Side-chain swaps in a nanobody against a bacterial transcriptional regulator

The target was the C-terminal region of a transcriptional regulatory protein from Eubacteriales.

Target sequence: MRYYKNLSIDESNRTVKKEGQSIHLTAMEYQLFVTLLDHSGRVCSRNLLLSSAWHITTPIQTRTVDVHIAKLRKKLDLGQNDLKTVTRQGYALSG

Starting nanobody (VHH): DVQLQASGGGSVQAGGSLRLSCVASQNIDDFFFMGWYRQVPGSQRERVALIVFDYTEYAGSVEGRFTISRDNAKNSIYLQMNNLKPEDSAVYYCRALDFGSYWGQGTQVTVSS

Predicted starting complex, target first:
């Protein structure tokens, strides 16, 4: 069981709860969130996120990371101070 | 429980074209990726094409001849195969990956010289 602010993460079942209430994440959204959580406080480049969550190991241009970050922010109610956009570098989940 | 249904195989003369289709039982944006694989008897399955949202990737042996695409409204991916060669004869499988790996049933492609 992992925690981030008011979120609890059950890694055995790949489920997330906010203050006891279940939040449905797709497999992609869950893997992206856990990748950010593993690097909490550090900037995750788009290439790191692509390799860790999408299994794409070559640098490519795609909007899939940006789209899924927006989905995470909305579903988990994470503001810019929680899930940060670091211009031209990537994204970071604050510690 | 994810189900994939592949279709579109058949017999064609060298230089011809075929289009494979694969219909998923759920929204295809929920997968890490989808792709097409092929297998000849006595060999391992090889990846032919991969699609992730707006990104595509191909095996070198088919690049320029095959095109993978998707239609989210139909929960489907496709493989347009042009300028087919006898070496392209194989059973073709579609695949979707999330935390599990899901395969469609194979569809036979046979290219006559």
């Amino acid at each position: 069981m992992r925690y981030y602010k008011n979120l609890s993460i059950d890694e055995s079942n790949r489920t997330v709860k906010k203050e006891g209430q279940s939040i449905h994440l797709t497999a992609m959204e869950y893997q992206l969130f856990v990748t950010l959580l593993d690097h909490s406080g550090r900037v995750c480049s788009r290439n790191l996120l692509l390799s860790s969550a999408w299994h794409i190991t070559t640098p490519i241009q795609t909007r899939t990371v940006d789209v899924h970050i927006a989905k995470l922010r909305k579903k988990l109610d994470l503001g810019q101070n929680d899930l940060k956009t670091v211009t031209r570098q990537g994204y970071a989940l604050s510690g | 429980d994810v189900q994939l249904q592949a279709s579109g195989g058949g017999s064609v003369q060298a230089g011809g074209s075929l289009r494979l289709s694969c219909v998923a039982s759920q929204n295809i944006d929920d997968f890490f990726f989808m792709g097409w694989y092929r297998q000849v008897p006595g060999s391992q399955r090889e990846r032919v094409a991969l699609i992730v949202f707006d990104y595509t990737e191909y095996a070198g042996s088919v690049e320029g001849r095959f095109t993978i695409s998707r239609d989210n409204a139909k929960n489907s991916i496709y493989l347009q195969m042009n300028n087919l060669k006898p070496e392209d004869s194989a059973v073709y499988y579609c695949r979707a990956l999330d935390f599990g790996s899901y395969w469609g049933q194979g569809t036979q492609v046979t290219v006559s010289s």

The site comprised strand residue Arg14, helical surfaces around Ala27–Gln31, Trp54 and Arg63–Val67, and the His55–Thr62 loop. The nanobody met it with CDR1 (Asp30, Phe32), CDR2 (Val52–Tyr55) and CDR3 (Asp98, Phe99), numbered sequentially along the chain. All structures and effects on binding came from computation, not experiment. Each round was compared with the parent sequence, the best design up to that point.

Round 1 made the CDR3 swap Phe99→Arg, which ranked worse. The phenylalanine had rested against the target's Arg14, Ala27 and Tyr30, and the variant could not be placed reliably. Arginine probably replaced that flat, nonpolar surface poorly, and may have been repelled by Arg14.

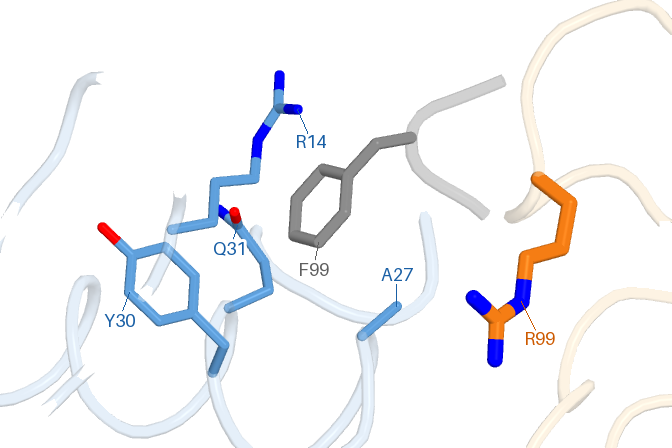
Phe99→Arg laid onto the parent's pose near target Arg14, Ala27, Tyr30 and Gln31, with the old side chain gray, the new one orange and target residues blue. Only one of the repeated predictions is pictured each time, with dashes for its possible hydrogen bonds; the description keeps to bonds found in a majority of the models.

Round 2 combined Glu57→Lys/Asp98→Ser, ranked far better and became the parent sequence. CDR2 position 57 had no persistent target contact before or after. In CDR3, Asp98 had lain against the target's Ala27, which serine only grazed. The binder's Val52 and Tyr55 also lost contact with target Trp54 and Ile56, respectively. These contacts did not explain the gain. Removing a carboxylate from beside a nonpolar residue may have helped, but neither swap was tested alone.

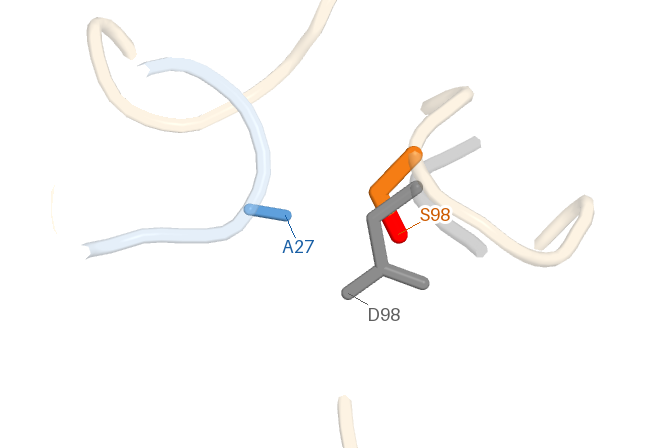
Asp98→Ser beside target Ala27.

In round 3, Tyr55→Leu in CDR2 was predicted to bind much more weakly. Tyrosine had touched Ile60 in the target's loop, whereas leucine yielded no dependable pose. Hydrophobicity alone was apparently insufficient here, and a branched side chain with no polar group may have fitted the loop badly.

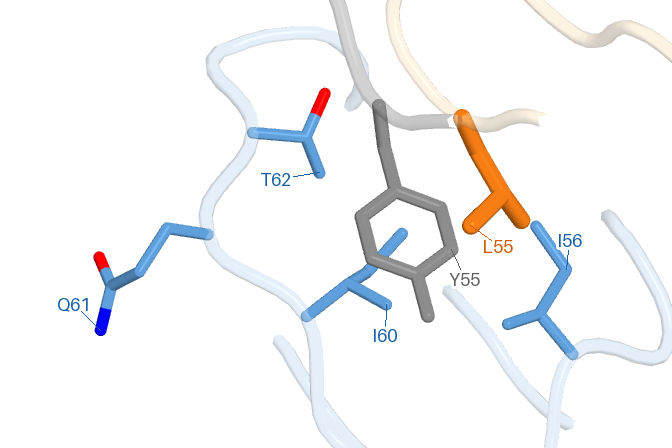
Tyr55→Leu with target Ile56, Ile60, Gln61 and Thr62.

Round 4 lengthened a CDR1 acid through Asp30→Glu, and the design ranked far lower. Aspartate had sat against the target's Thr26, and with glutamate the complex became uncertain. The charge was unchanged, suggesting a problem of length or loop shape, though that one contact hardly explained so large a drop.

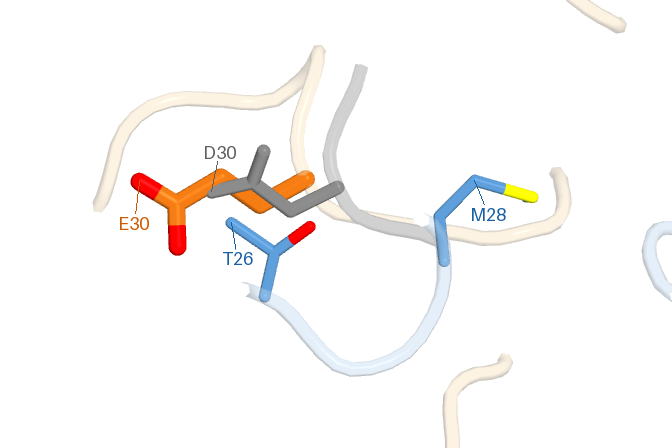
Asp30→Glu near target Thr26 and Met28.

The round 5 swap, Asp54→Ser in CDR2, ranked much worse. Aspartate had packed and hydrogen-bonded with the target's Thr62, hydrogen-bonded to the Arg63 backbone and formed a salt bridge with that arginine. The serine variant had no settled position, plausibly because a short, neutral hydroxyl could not sustain this network.

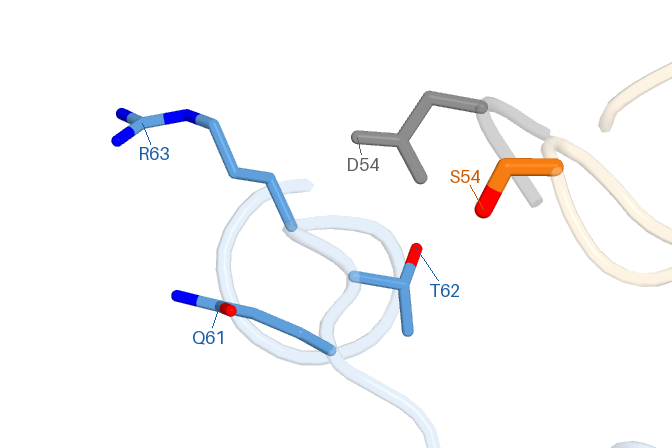
Asp54→Ser with target Gln61, Thr62 and Arg63.

Round 6 tried Asp54→Asn, which was predicted to bind far worse. No trustworthy pose remained to preserve the bonds to target Thr62 and Arg63. Asparagine nearly matches aspartate in shape but exchanges one accepting oxygen for a donor and loses the charge, so the carboxylate itself seemed to matter.

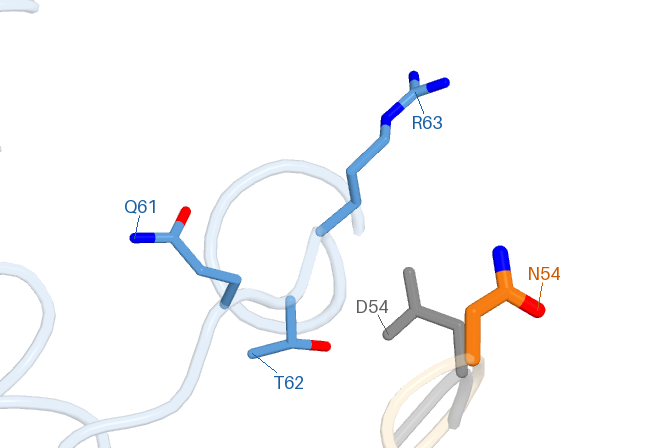
Asp54→Asn with target Gln61, Thr62 and Arg63.

With Phe32→Ile/Asp54→Ser, round 7 ranked far below the parent sequence. The CDR1 phenylalanine had nestled among the target's Ala27, Met28, Gln31, Trp54 and His55, and the double variant could not be positioned with confidence. Because Ser54 alone had already cost heavily, the effect of isoleucine remained unknown.

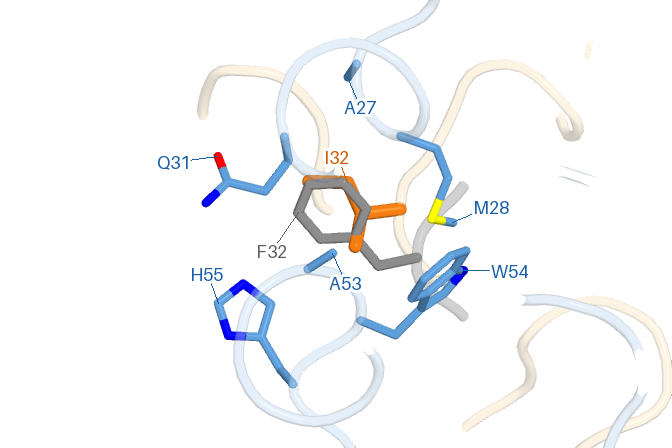
Phe32→Ile among target Ala27, Met28, Gln31, Trp54 and His55.

Round 8 enlarged a CDR1 ring with Phe33→Trp, which ranked higher and was carried forward. Phenylalanine had only brushed the target's Trp54, while tryptophan packed against its Ile56. The larger indole probably reached nonpolar loop surface that the smaller ring had missed.

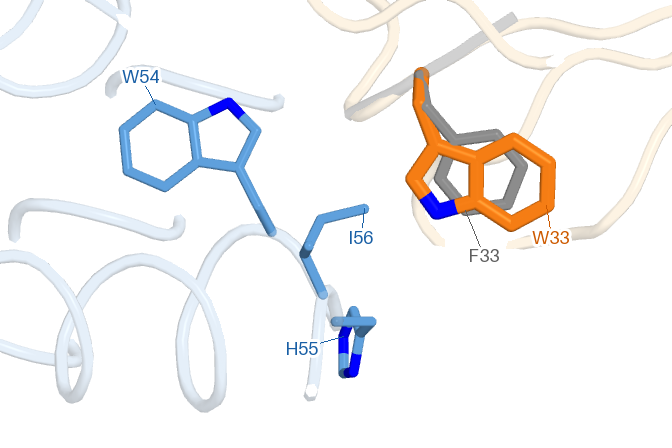
Phe33→Trp beside target Trp54, His55 and Ile56.

Phe99→Gln, in round 9, was predicted to bind far more weakly. Of the ring's target partners, Arg14, Ala27, Tyr30 and Gln31, glutamine kept only Ala27. The binder's Phe32 also lost target Gln31, and its Leu97 lost His55. A new hydrogen bond from the Val52 backbone to target Thr62, and packing of Asp54 on target Arg63, did not compensate. Since a neutral replacement also did poorly, position 99 appeared to need the ring's broad surface.

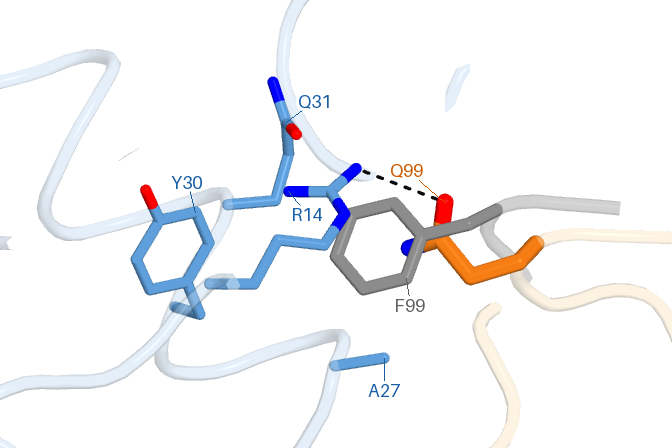
Phe99→Gln with target Arg14, Ala27, Tyr30 and Gln31.

Round 10 introduced Phe32→Leu/Phe99→Ser and ranked much lower. Both rings had covered the target's Ala27 and Gln31, with Phe32 extending to His55 and Phe99 to Arg14. No reliable complex emerged without them. The smaller side chains probably left this helix poorly covered, although their separate effects could not be resolved.

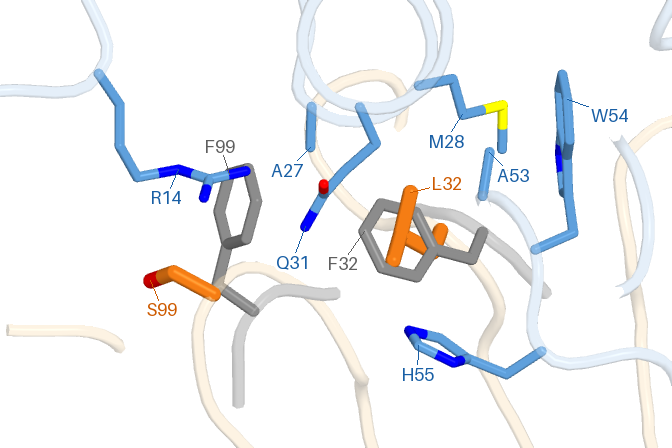
Phe32→Leu/Phe99→Ser near target Arg14, Ala27, Gln31 and His55.

In round 11, the CDR1 pair Phe32→Gln/Trp33→Met was predicted to bind much worse. The two rings had spanned the target from Ala27 across to Ile56, and the variant's placement was uncertain. Flexible side chains may have been poor substitutes for rigid aromatic faces, but neither swap could be singled out.

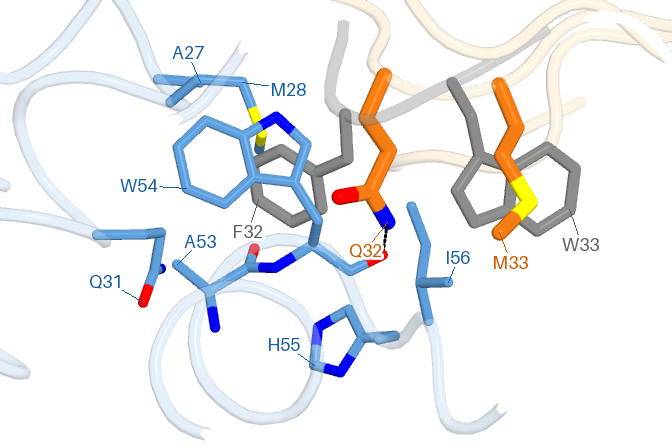
Phe32→Gln/Trp33→Met near target Met28, Gln31, Trp54 and Ile56.

Round 12 changed one residue, Phe32→Lys, and ranked far worse. Lysine still touched the target's Met28 and Trp54 but gave up Ala27, Gln31 and His55. The binder's Trp33 and Leu97 also came away from target Ile56 and His55. A slender, charged chain seemed unable to fill the space or support the neighboring contacts.

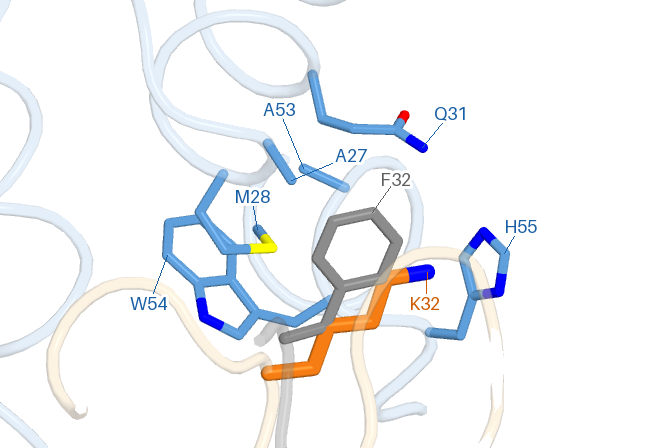
Phe32→Lys among target Ala27, Met28, Gln31, Trp54 and His55.

Tyr55→Ser, in round 13, was predicted to bind more tightly and gave the next parent sequence. Serine kept tyrosine's contact with target Ile60, added packing on Thr62, and hydrogen-bonded to Thr62 and the Gln61 backbone. The binder's framework Arg47 gained a hydrogen bond to target Thr58, and Lys57 gained one to the Pro59 backbone. Meanwhile, binder Asp30, Phe32 and Asp54 stopped packing on target Thr26, Trp54 and Thr62, respectively. A small hydroxyl residue probably let CDR2 settle against the loop's polar groups, which leucine could not have bonded to.

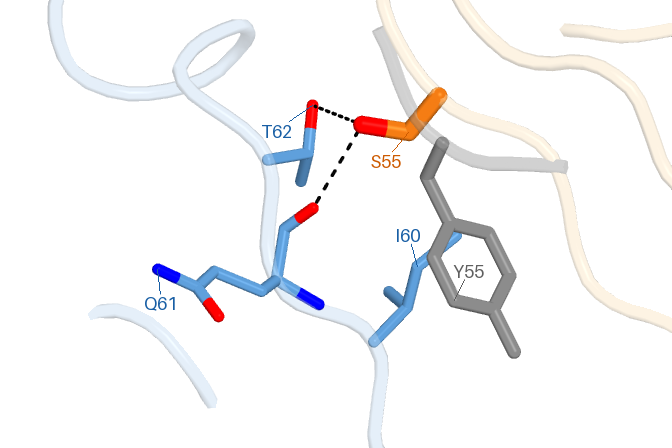
Tyr55→Ser with target Ile60, Gln61 and Thr62.

Round 14 added a hydroxyl through Phe32→Tyr, and the variant ranked much worse. Tyrosine retained the target's Ala27, Met28 and Gln31 and also reached Trp54 and His55, while binder Phe53 picked up target His68. The wider contact did not account for the loss. One possible cause was burial of the hydroxyl without a hydrogen-bond partner.

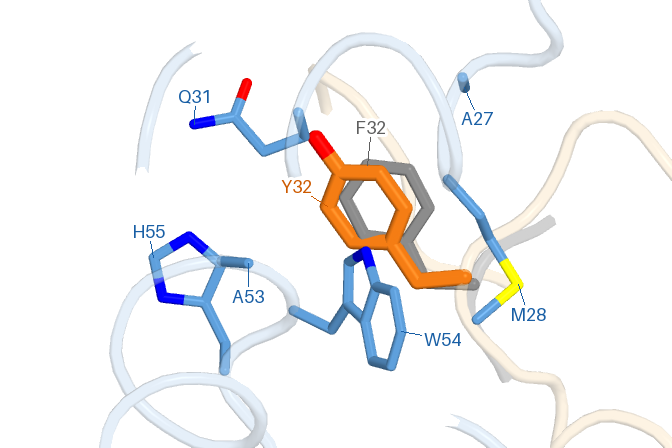
Phe32→Tyr among target Ala27, Met28, Gln31, Trp54 and His55.

In round 15, Phe32→Arg was predicted to bind far more weakly. Arginine lost the target's Ala27, kept Met28 and Gln31, reached Trp54 and His55, and hydrogen-bonded to the Ala53 backbone. Binder Asp30 and Val52 gained contact with target Thr26 and Ile60, but Ser55 lost its hydrogen bond to Thr62. Taken with lysine and tyrosine, this suggested that the space around position 32 disfavored polar ends, even one that found a partner.

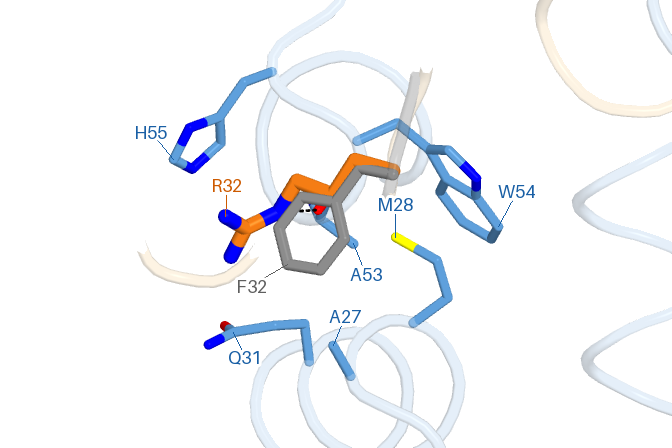
Phe32→Arg among target Met28, Gln31, Ala53, Trp54 and His55.

Round 16 paired Leu50→Ile/Ser98→Phe and ranked far lower. CDR2 Leu50 had packed against the target's Ile56, Ser98 had just skimmed its Ala27, and the variant had no well-defined pose. A bulky ring may have crowded the helix, or isoleucine's branching may have disturbed the loop contact; the two could not be separated.

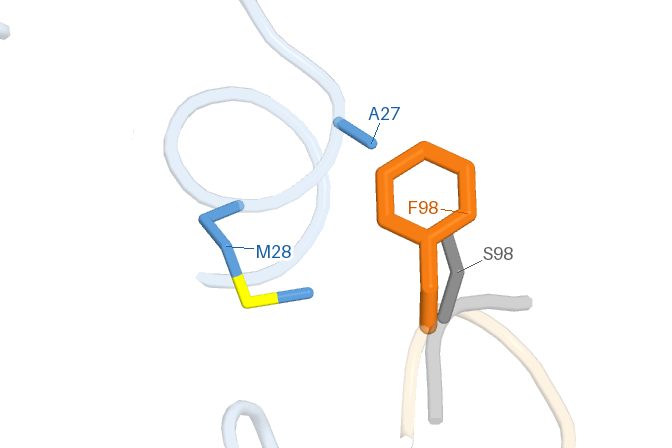
Ser98→Phe near target Ala27 and Met28.

The best design overall came from round 13 and carried Phe33→Trp/Tyr55→Ser/Glu57→Lys/Asp98→Ser. It ranked far better than the starting nanobody, and its interface was predicted with confidence.

Final sequence: DVQLQASGGGSVQAGGSLRLSCVASQNIDDFFWMGWYRQVPGSQRERVALIVFDSTKYAGSVEGRFTISRDNAKNSIYLQMNNLKPEDSAVYYCRALSFGSYWGQGTQVTVSS

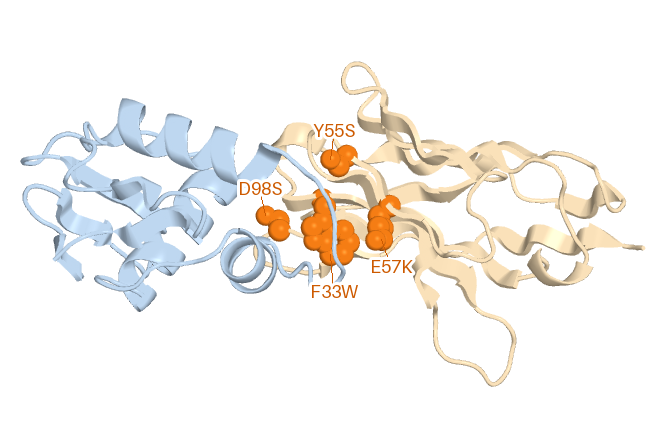
The whole final complex, with the target pale blue, the binder pale orange and side chains differing from the start as orange spheres.

For the target's helix from Ala27 to Gln31, the predictions favored phenylalanine at binder positions 32 and 99, the latter also covering Arg14. Target Ile56 suited a nonpolar cluster of Trp33, Leu50 and Val52, with Trp33 also bonding to the target's Trp54 backbone. Binder Leu97 covered target His55, and Phe53 covered Arg63, Thr64 and Val67, though neither was varied. The stretch from Thr58 to Arg63 favored hydrogen-bonding partners: a carboxylate at binder position 54 and a small hydroxyl at 55, supported by Arg47 and Lys57. Serine at 98 was favored only as a pair with Lys57. The predictions argued against polar or charged replacements for Phe32 and Phe99, including tyrosine at 32, and against neutralizing Asp54, placing leucine at 55 or lengthening Asp30.